# Fitting a minibinder to a helical face of ribosomal protein bL17

Exposed aromatic rings surrounded by basic side chains pose an awkward chemical problem: a binder has to cover the rings without leaving their charged neighbours short of partners. Such was the site on large ribosomal subunit protein bL17 from Campylobacterales, approached here with a 65-residue minibinder. All structures and changes in binding were computed, and none was checked by experiment.

Target sequence: MRHKHGYRKLGRTSSHRKALLKNLAIALIEHNKIETGIYKAKELRSYIEKLTTAARVGDFNAHRHVFAYLQNKEATHKLVTEIAPKYAQRNGGYTRIQRTTFRRGDASTLATIEFV

Starting binder: QSRKERTEEIAKELVEKFTPKEVVAIAKELGASKSLRKFLLDANPTEEEYEFFIWLMVDLILAEQ

This is the structural model for those sequences.
Amino acid sequence: MRHKHGYRKLGRTSSHRKALLKNLAIALIEHNKIETGIYKAKELRSYIEKLTTAARVGDFNAHRHVFAYLQNKEATHKLVTEIAPKYAQRNGGYTRIQRTTFRRGDASTLATIEFV
Amino acid sequence: QSRKERTEEIAKELVEKFTPKEVVAIAKELGASKSLRKFLLDANPTEEEYEFFIWLMVDLILAEQ
């Protein structure tokens, strides 16, 4: 018998985090460079570089794989056909994170992440 | 009319006017890959996946022209 309370709590947390990463990834693909918190940028880097590696293959299965994560046809198409092909001779390192500023009076740090 | 706009228009028409089996028959005549055709029939795609793969099929076919 499932423990409903524990699964609901964990599932909602995981779903919210996945939706955040998905939206950040779509924005990065659309704008090539975005600004967000440093820890979000690091998490997004892992996410987007895995997708970019899959997207470099450029076939139907690559489109299917990327679309399953992004659920966005324009972002999927752009990543697979425009962005990822630039990195055909590279294994990783498709993005760069640069710290931009500290907010006054708190510990959070903003950073940019961009395709290089 | 750009290829992107043509792709959207044709894909919307295929999704709206034809059953999945009819779309697969059209896709076969247009040269779509066997794996795409099998996916459309066998993989039980979500509505969003179906719409995307029709859109992608049309885009790939138009790119050959």

In the starting model, binder helix 4 laid E49, F52, F53, W55 and L56 across target F60, H63, R64, F67, K73, T76 and H77. Binder helix 3 added L36 and F39 against target F60, and E8 in helix 1 formed a salt bridge with target K73. Each round mutated the best binder so far, the incumbent.

## Helix 4 and the target's aromatic rings

Round 1 introduced E49Q and L56R, and the modelled interface was plausibly less stable. Binder E49 had rested on target F67, and L56 on target F60 and H63. The variant could not be placed reliably, so it is only an inference that a charged arginine suited the leucine's aromatic surroundings poorly. The starting design remained the incumbent.

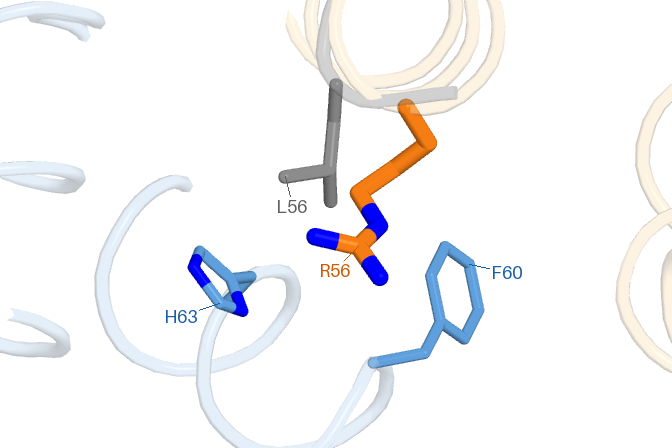
L56R overlaid on the earlier pose near target F60 and H63, with the old side chain gray, the new one orange and target residues blue. Here and below, any dashes link polar atoms that lie close in one sampled model; the text follows the consensus of the predictions, so the two can differ.

In round 2, E48A with F52Y was a predicted improvement in binding over the incumbent. Binder E48 had only grazed target F67, whereas alanine settled against it. Y52 kept the ring's contacts with target H63, F67, K73 and T76 and added a hydrogen bond to H63. Binder F53 also reached that histidine, while L56 slipped off target F60. Either the nonpolar contact or the new hydroxyl could have helped, and both mutations were carried forward.

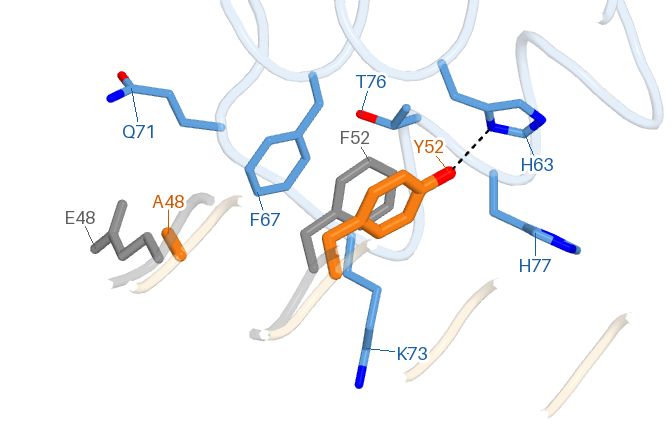
F52Y and E48A among target H63, F67, K73 and T76.

## Helix 3, the following loop and their helix 4 neighbours

Round 3 brought F39Q and P45I; relative to the incumbent, predicted binding improved. In helix 3, F39 had leaned on target F60 and R64. Glutamine still covered F60, and its amide hydrogen-bonded to target N61 and R64. In the loop, I45 lay against R64 where proline had made no lasting contact. Binder D42 gained a salt bridge to the same arginine, E49 packed against it, and S35 met target F60. Surrounding the arginine with both polar and nonpolar partners probably helped, and the pair was kept.

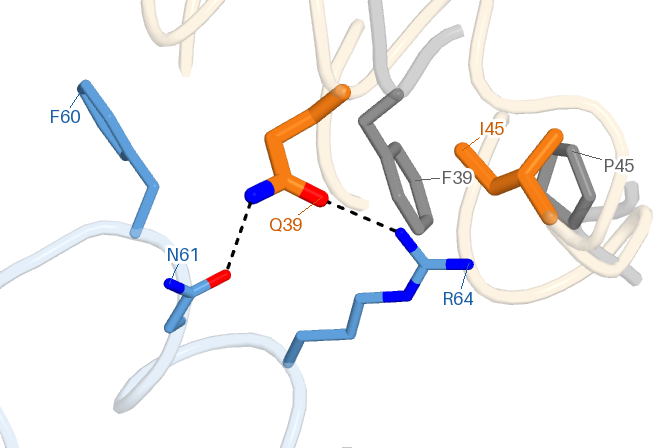
F39Q and P45I beside target F60, N61 and R64.

In round 4, D42Q with L56N was predicted to weaken binding greatly. No dependable pose emerged. The mutations removed a charge paired with target R64 and put a polar amide where leucine had covered target F60 and H63. Either could have been costly, and neither was kept.

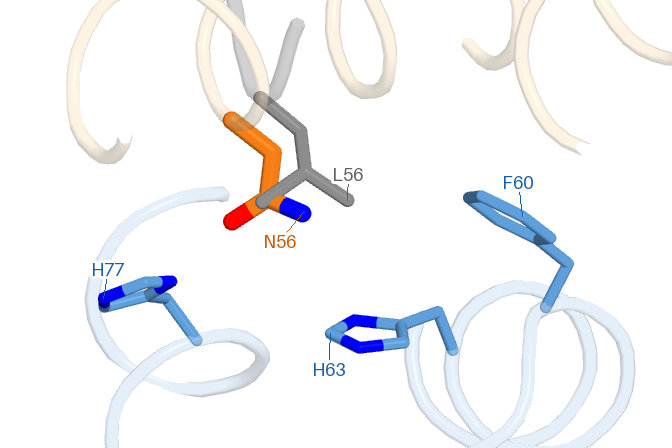
L56N with target F60, H63 and H77.

Round 5's D42G and E49Q seemed to diminish predicted affinity. Both acids had formed salt bridges with target R64. G42 made no persistent contact, Q49 retained only target F67, and binder I45 came off the arginine too. This suggested that negative charge beside R64 mattered, although glycine may also have loosened the loop. The incumbent stood.

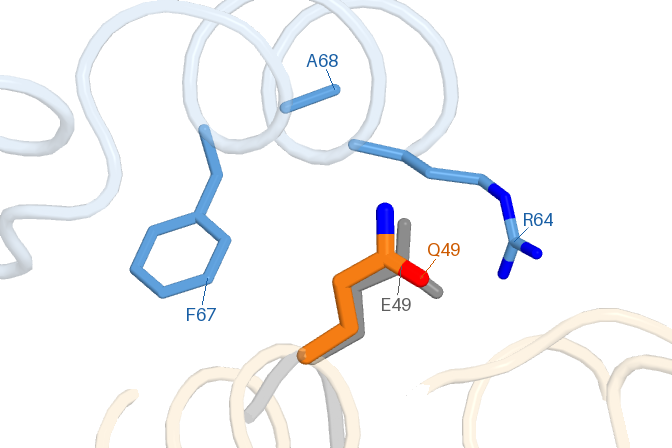
E49Q near target R64, F67 and A68.

With I45P and W55Y in round 6, the binder likely ranked far below the incumbent in computed binding. Restoring proline gave up the packing on target R64, while the smaller Y55 ring still touched target K73 and H77. Binder Q39 lost its hydrogen bonds and S35 left target F60. New contacts, including a salt bridge from binder K4 to target E82, evidently did not compensate, and the variant was dropped.

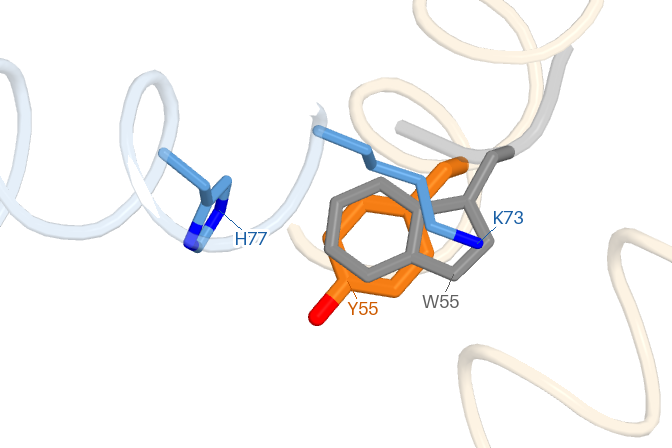
W55Y beside target K73 and H77.

After N44S and E49K in round 7, the modelled interface was plausibly much less stable. Loop residue N44 had merely brushed target R64, but E49 had been its salt-bridge partner. Repulsion between lysine and arginine is the natural suspect, though there was no trustworthy pose to inspect. Both mutations were discarded.

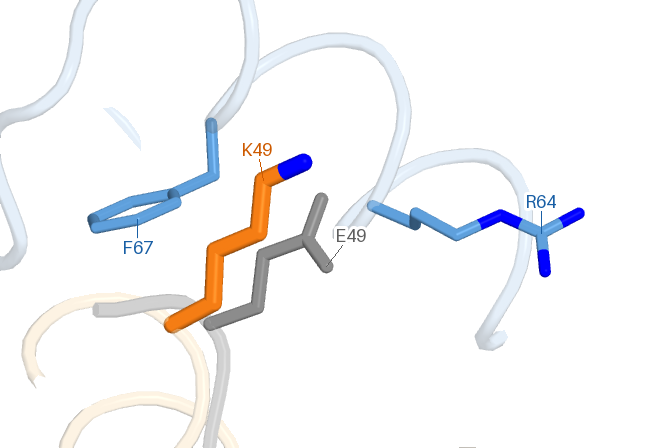
E49K with target R64 and F67.

## The loop before helix 3

In round 8, A32I with S33A was a step up from the incumbent in predicted binding. Binder position 32 made no sustained target contact before or after, and position 33 lost a glancing touch on target F60. The contacts do not explain the gain. Both mutations joined the incumbent.

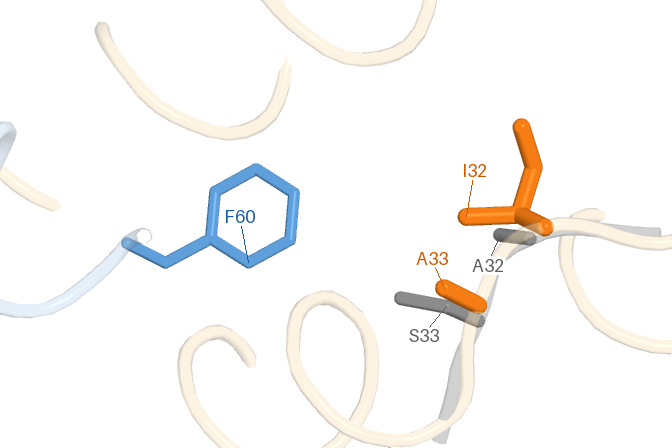
S33A and A32I, shown with target F60.

## Across the face from target F60 to H77

Round 9 combined Q39Y and W55I; against the incumbent, predicted binding deteriorated sharply. Tyrosine replaced the amide that had bonded to target N61 and R64, and isoleucine replaced the broad indole lying on target K73 and H77. The binder's placement became uncertain, and the two effects could not be separated. Neither mutation went forward.

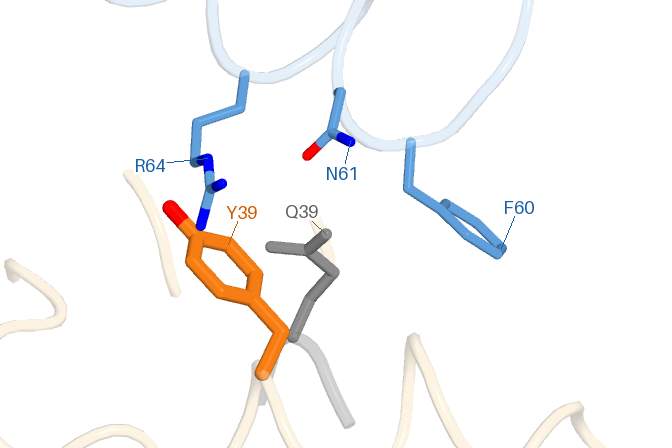
Q39Y near target F60, N61 and R64.

In round 10, I45T with L56A was predicted to weaken binding severely. T45 did not hold target R64 as isoleucine had, and A56 scarcely reached target F60 and no longer met H63. Binder S35 also lost F60, although Y52 gained a hydrogen bond to the backbone of target H77. Both shorter side chains probably buried too little nonpolar surface, and the pair was set aside.

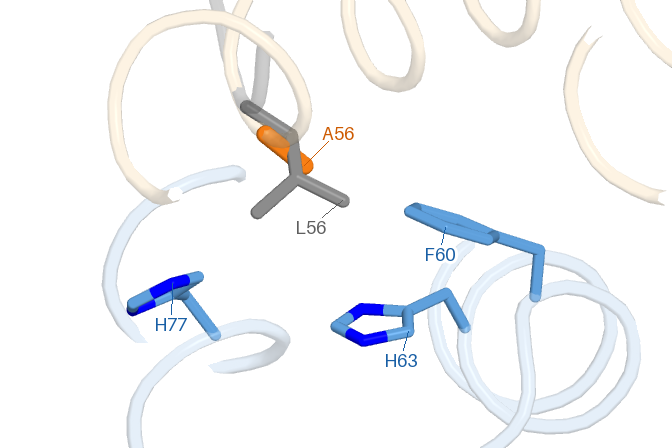
L56A beside target F60, H63 and H77.

Round 11's A48F and W55T appeared to cut modelled affinity substantially. Phenylalanine may have crowded target F67 where alanine had fitted, and threonine offered far less surface than tryptophan for target K73 and H77. With no convincing bound arrangement, both ideas remained conjecture. The incumbent was unchanged.

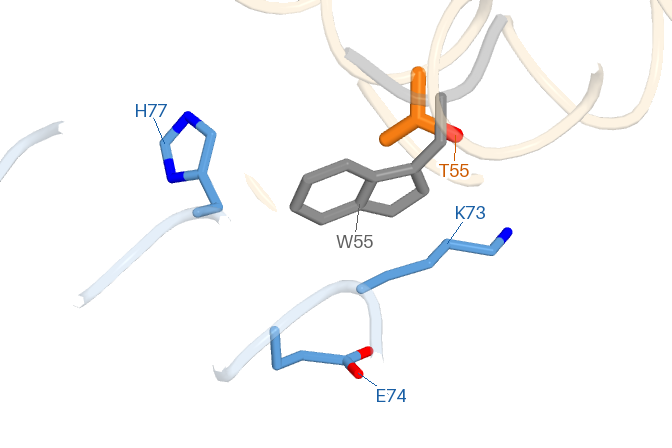
W55T with target K73, E74 and H77.

Carrying I45E and Y52V, the round 12 binder likely fell far below the incumbent in predicted binding. Its position on the target was unresolved. Valine lacked both the hydroxyl for target H63 and the ring that had spanned target F67, K73 and T76. Glutamate might look a good replacement for the isoleucine against target R64, but any attraction failed to rescue the pair, which was dropped.

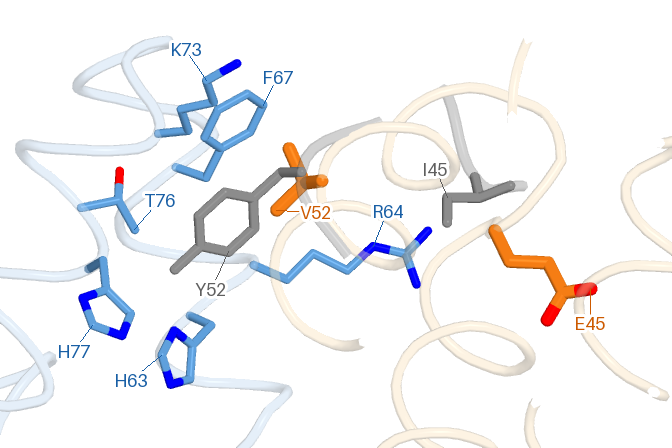
Y52V and I45E superimposed on the earlier pose, with target H63, R64, F67, K73 and T76.

After E49D, Y52M and F53Y in round 13, the computed interface was plausibly far less stable. These helix 4 mutations shortened the acid serving target R64, removed the ring bonded to target H63, and added a hydroxyl where F53 had nestled among target F60, H63 and R64. No reliable pose showed which mattered most, and none was retained.

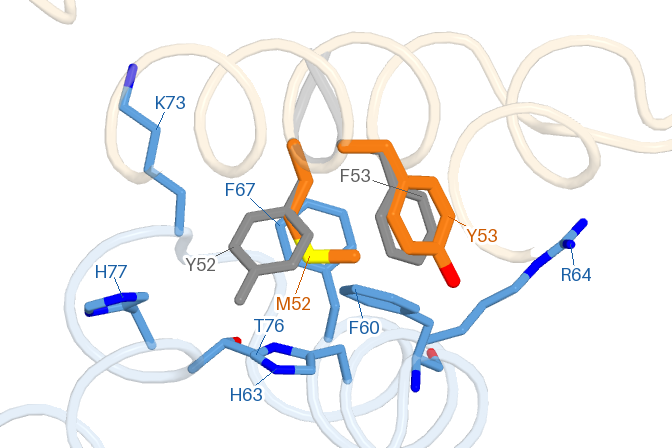
Y52M and F53Y laid onto the earlier pose among target F60, H63, R64 and F67.

## Around target F60 and R64

In round 14, L36V with F53L was neither a gain nor a loss in predicted binding. V36 still met target F60, and L53 kept target F60 and R64 while losing H63. The surroundings adjusted: binder M57 reached target F60 as S35 left it, D42 packed against target R64, and Y52 bonded to the backbone of target H77 as D59 lost its bond to that residue. An aromatic ring at binder position 53 thus seemed dispensable in this combination, but the incumbent stayed.

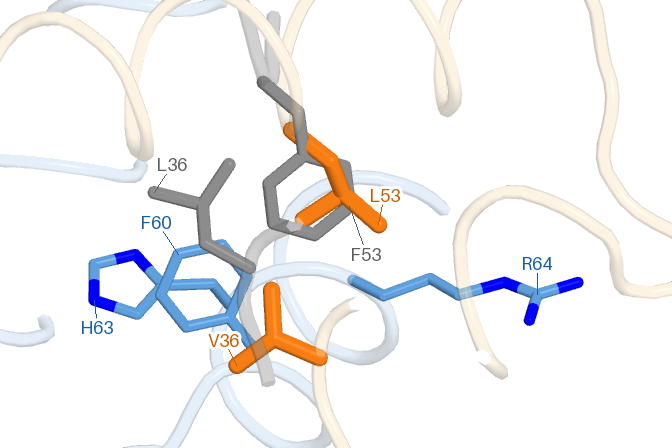
F53L and L36V beside target F60, H63 and R64.

Round 15 tried I32A, E49D and W55D; relative to the incumbent, computed binding deteriorated markedly. The variant found no well-defined placement. Binder I32 had lain away from the target, but D49 had less reach toward target R64, and D55 gave up the ring against target K73 and H77. A charge complementary to that lysine was apparently not enough, and all three were rejected.

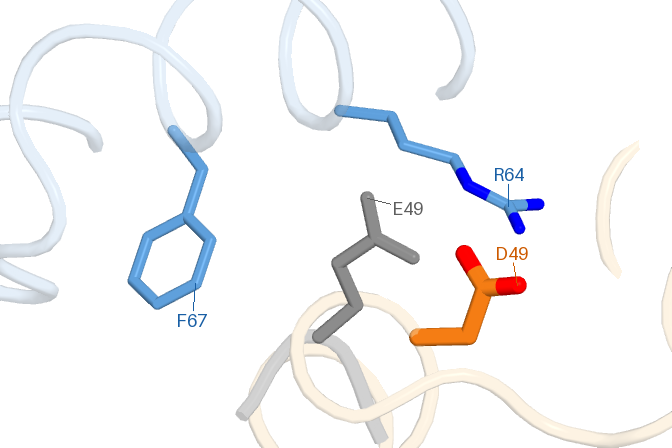
E49D overlaid on the earlier pose near target R64 and F67.

In round 16, L36I with F53I was predicted to weaken binding greatly. I36 still touched target F60, and I53 kept target F60 and R64 but not H63, much as in round 14. Binder S35 again left F60, and this time Q39 lost its hydrogen bond to target R64. Since valine at 36 and leucine at 53 had been tolerated together, side-chain shape probably mattered more than hydrophobicity alone. The incumbent held.

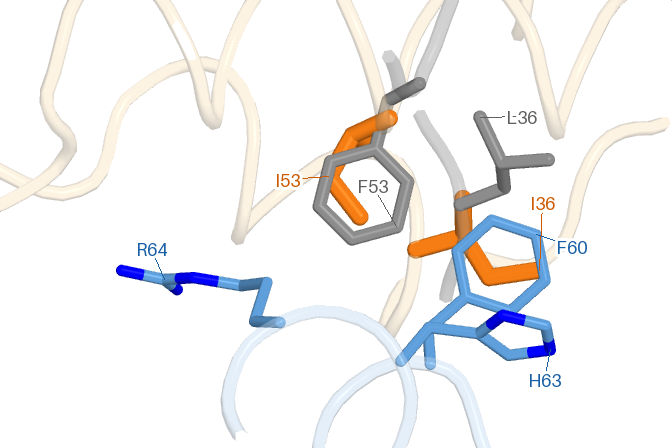
F53I and L36I with target F60, H63 and R64.

## The binder's framework and helix 3

Round 17's A11S, L40I and E47Q seemed to enhance predicted affinity. These positions, in binder helices 1, 3 and 4 respectively, had no regular contact with the target before or after. An effect on the binder's own fold is conceivable, but the contacts offer no explanation. All three were carried forward.

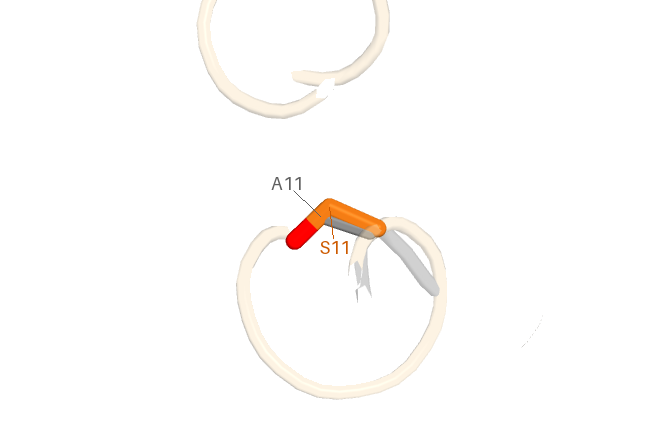
A11S, with no target residue close enough to draw.

With L36P and Q39F in round 18, the binder likely ranked far beneath the incumbent in modelled binding. P36 lost the leucine's contact with target F60, and F39 merely rested on target N61, unable to make glutamine's hydrogen bonds. Binder S35 also left F60, and F53 came away from target H63 and R64. Proline may have distorted helix 3, compounding the loss of the amide. The pair was not kept.

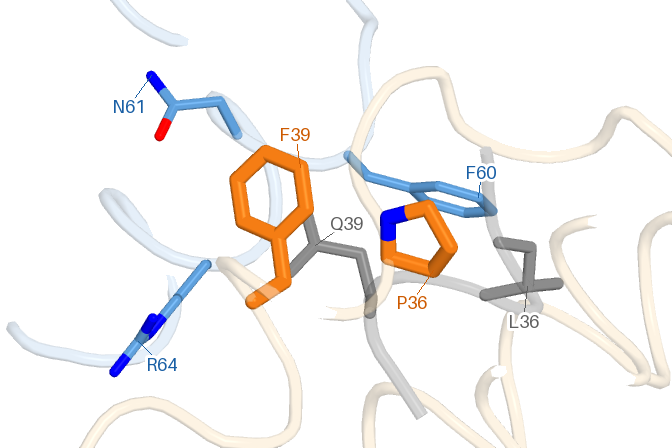
Q39F and L36P near target F60, N61 and R64.

After Q39A and A43P in round 19, the predicted interface was plausibly much less stable. A39 still touched target F60 but could not bond to N61 or R64. Loop position 43 stayed clear of the target, yet binder E49 lost both its packing and its salt bridge with target R64, and S35 lost target F60. The missing amide or a stiffened loop could have unsettled the arginine's partners. The incumbent was retained.

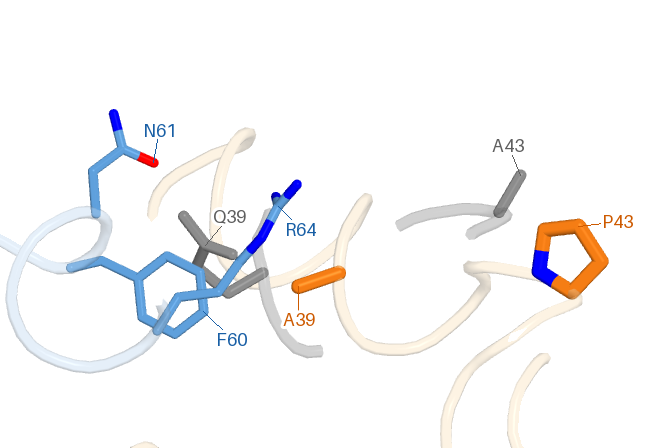
Q39A and A43P with target F60, N61 and R64.

## The whole interface

The best design was the incumbent from round 17, carrying A11S, A32I, S33A, F39Q, L40I, P45I, E47Q, E48A and F52Y. It was predicted to bind far better than the start, with a confidently modelled interface.

Final binder: QSRKERTEEISKELVEKFTPKEVVAIAKELGIAKSLRKQILDANITQAEYEYFIWLMVDLILAEQ

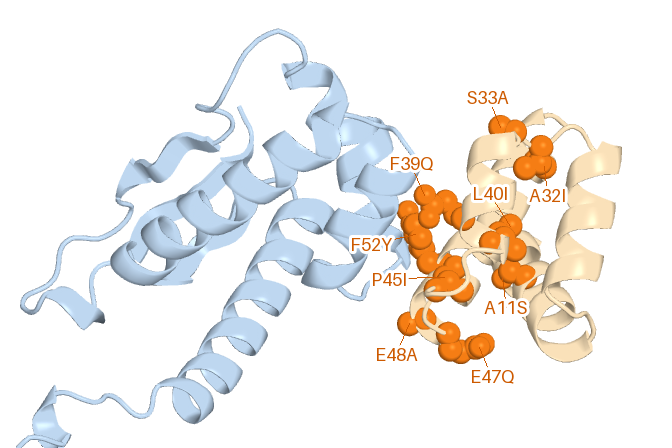
The final complex, with the target pale blue, the binder pale orange and side chains that differ from the start as orange spheres.

Because mutations always came in groups, the preferences at single positions are inferences. The predictions favored a nonpolar centre on the binder: leucine at 56 and suitably shaped hydrophobes at 36 and 53 over target F60, and a small alanine at 48 against target F67. They favored tyrosine at 52, hydrogen-bonded to target H63, and tryptophan at 55 across target K73, E74 and H77, flanked by binder E8 and D59 as polar partners for K73 and H77. Around target R64 they favored glutamine at 39, which also bonded to target N61, isoleucine at 45, and the acids D42 and E49.

The predictions argued against combinations that neutralized, shortened or reversed those acids, made position 56 small or polar, replaced Q39, I45 or W55, removed the ring at 52, put isoleucine at both 36 and 53, or placed proline in helix 3.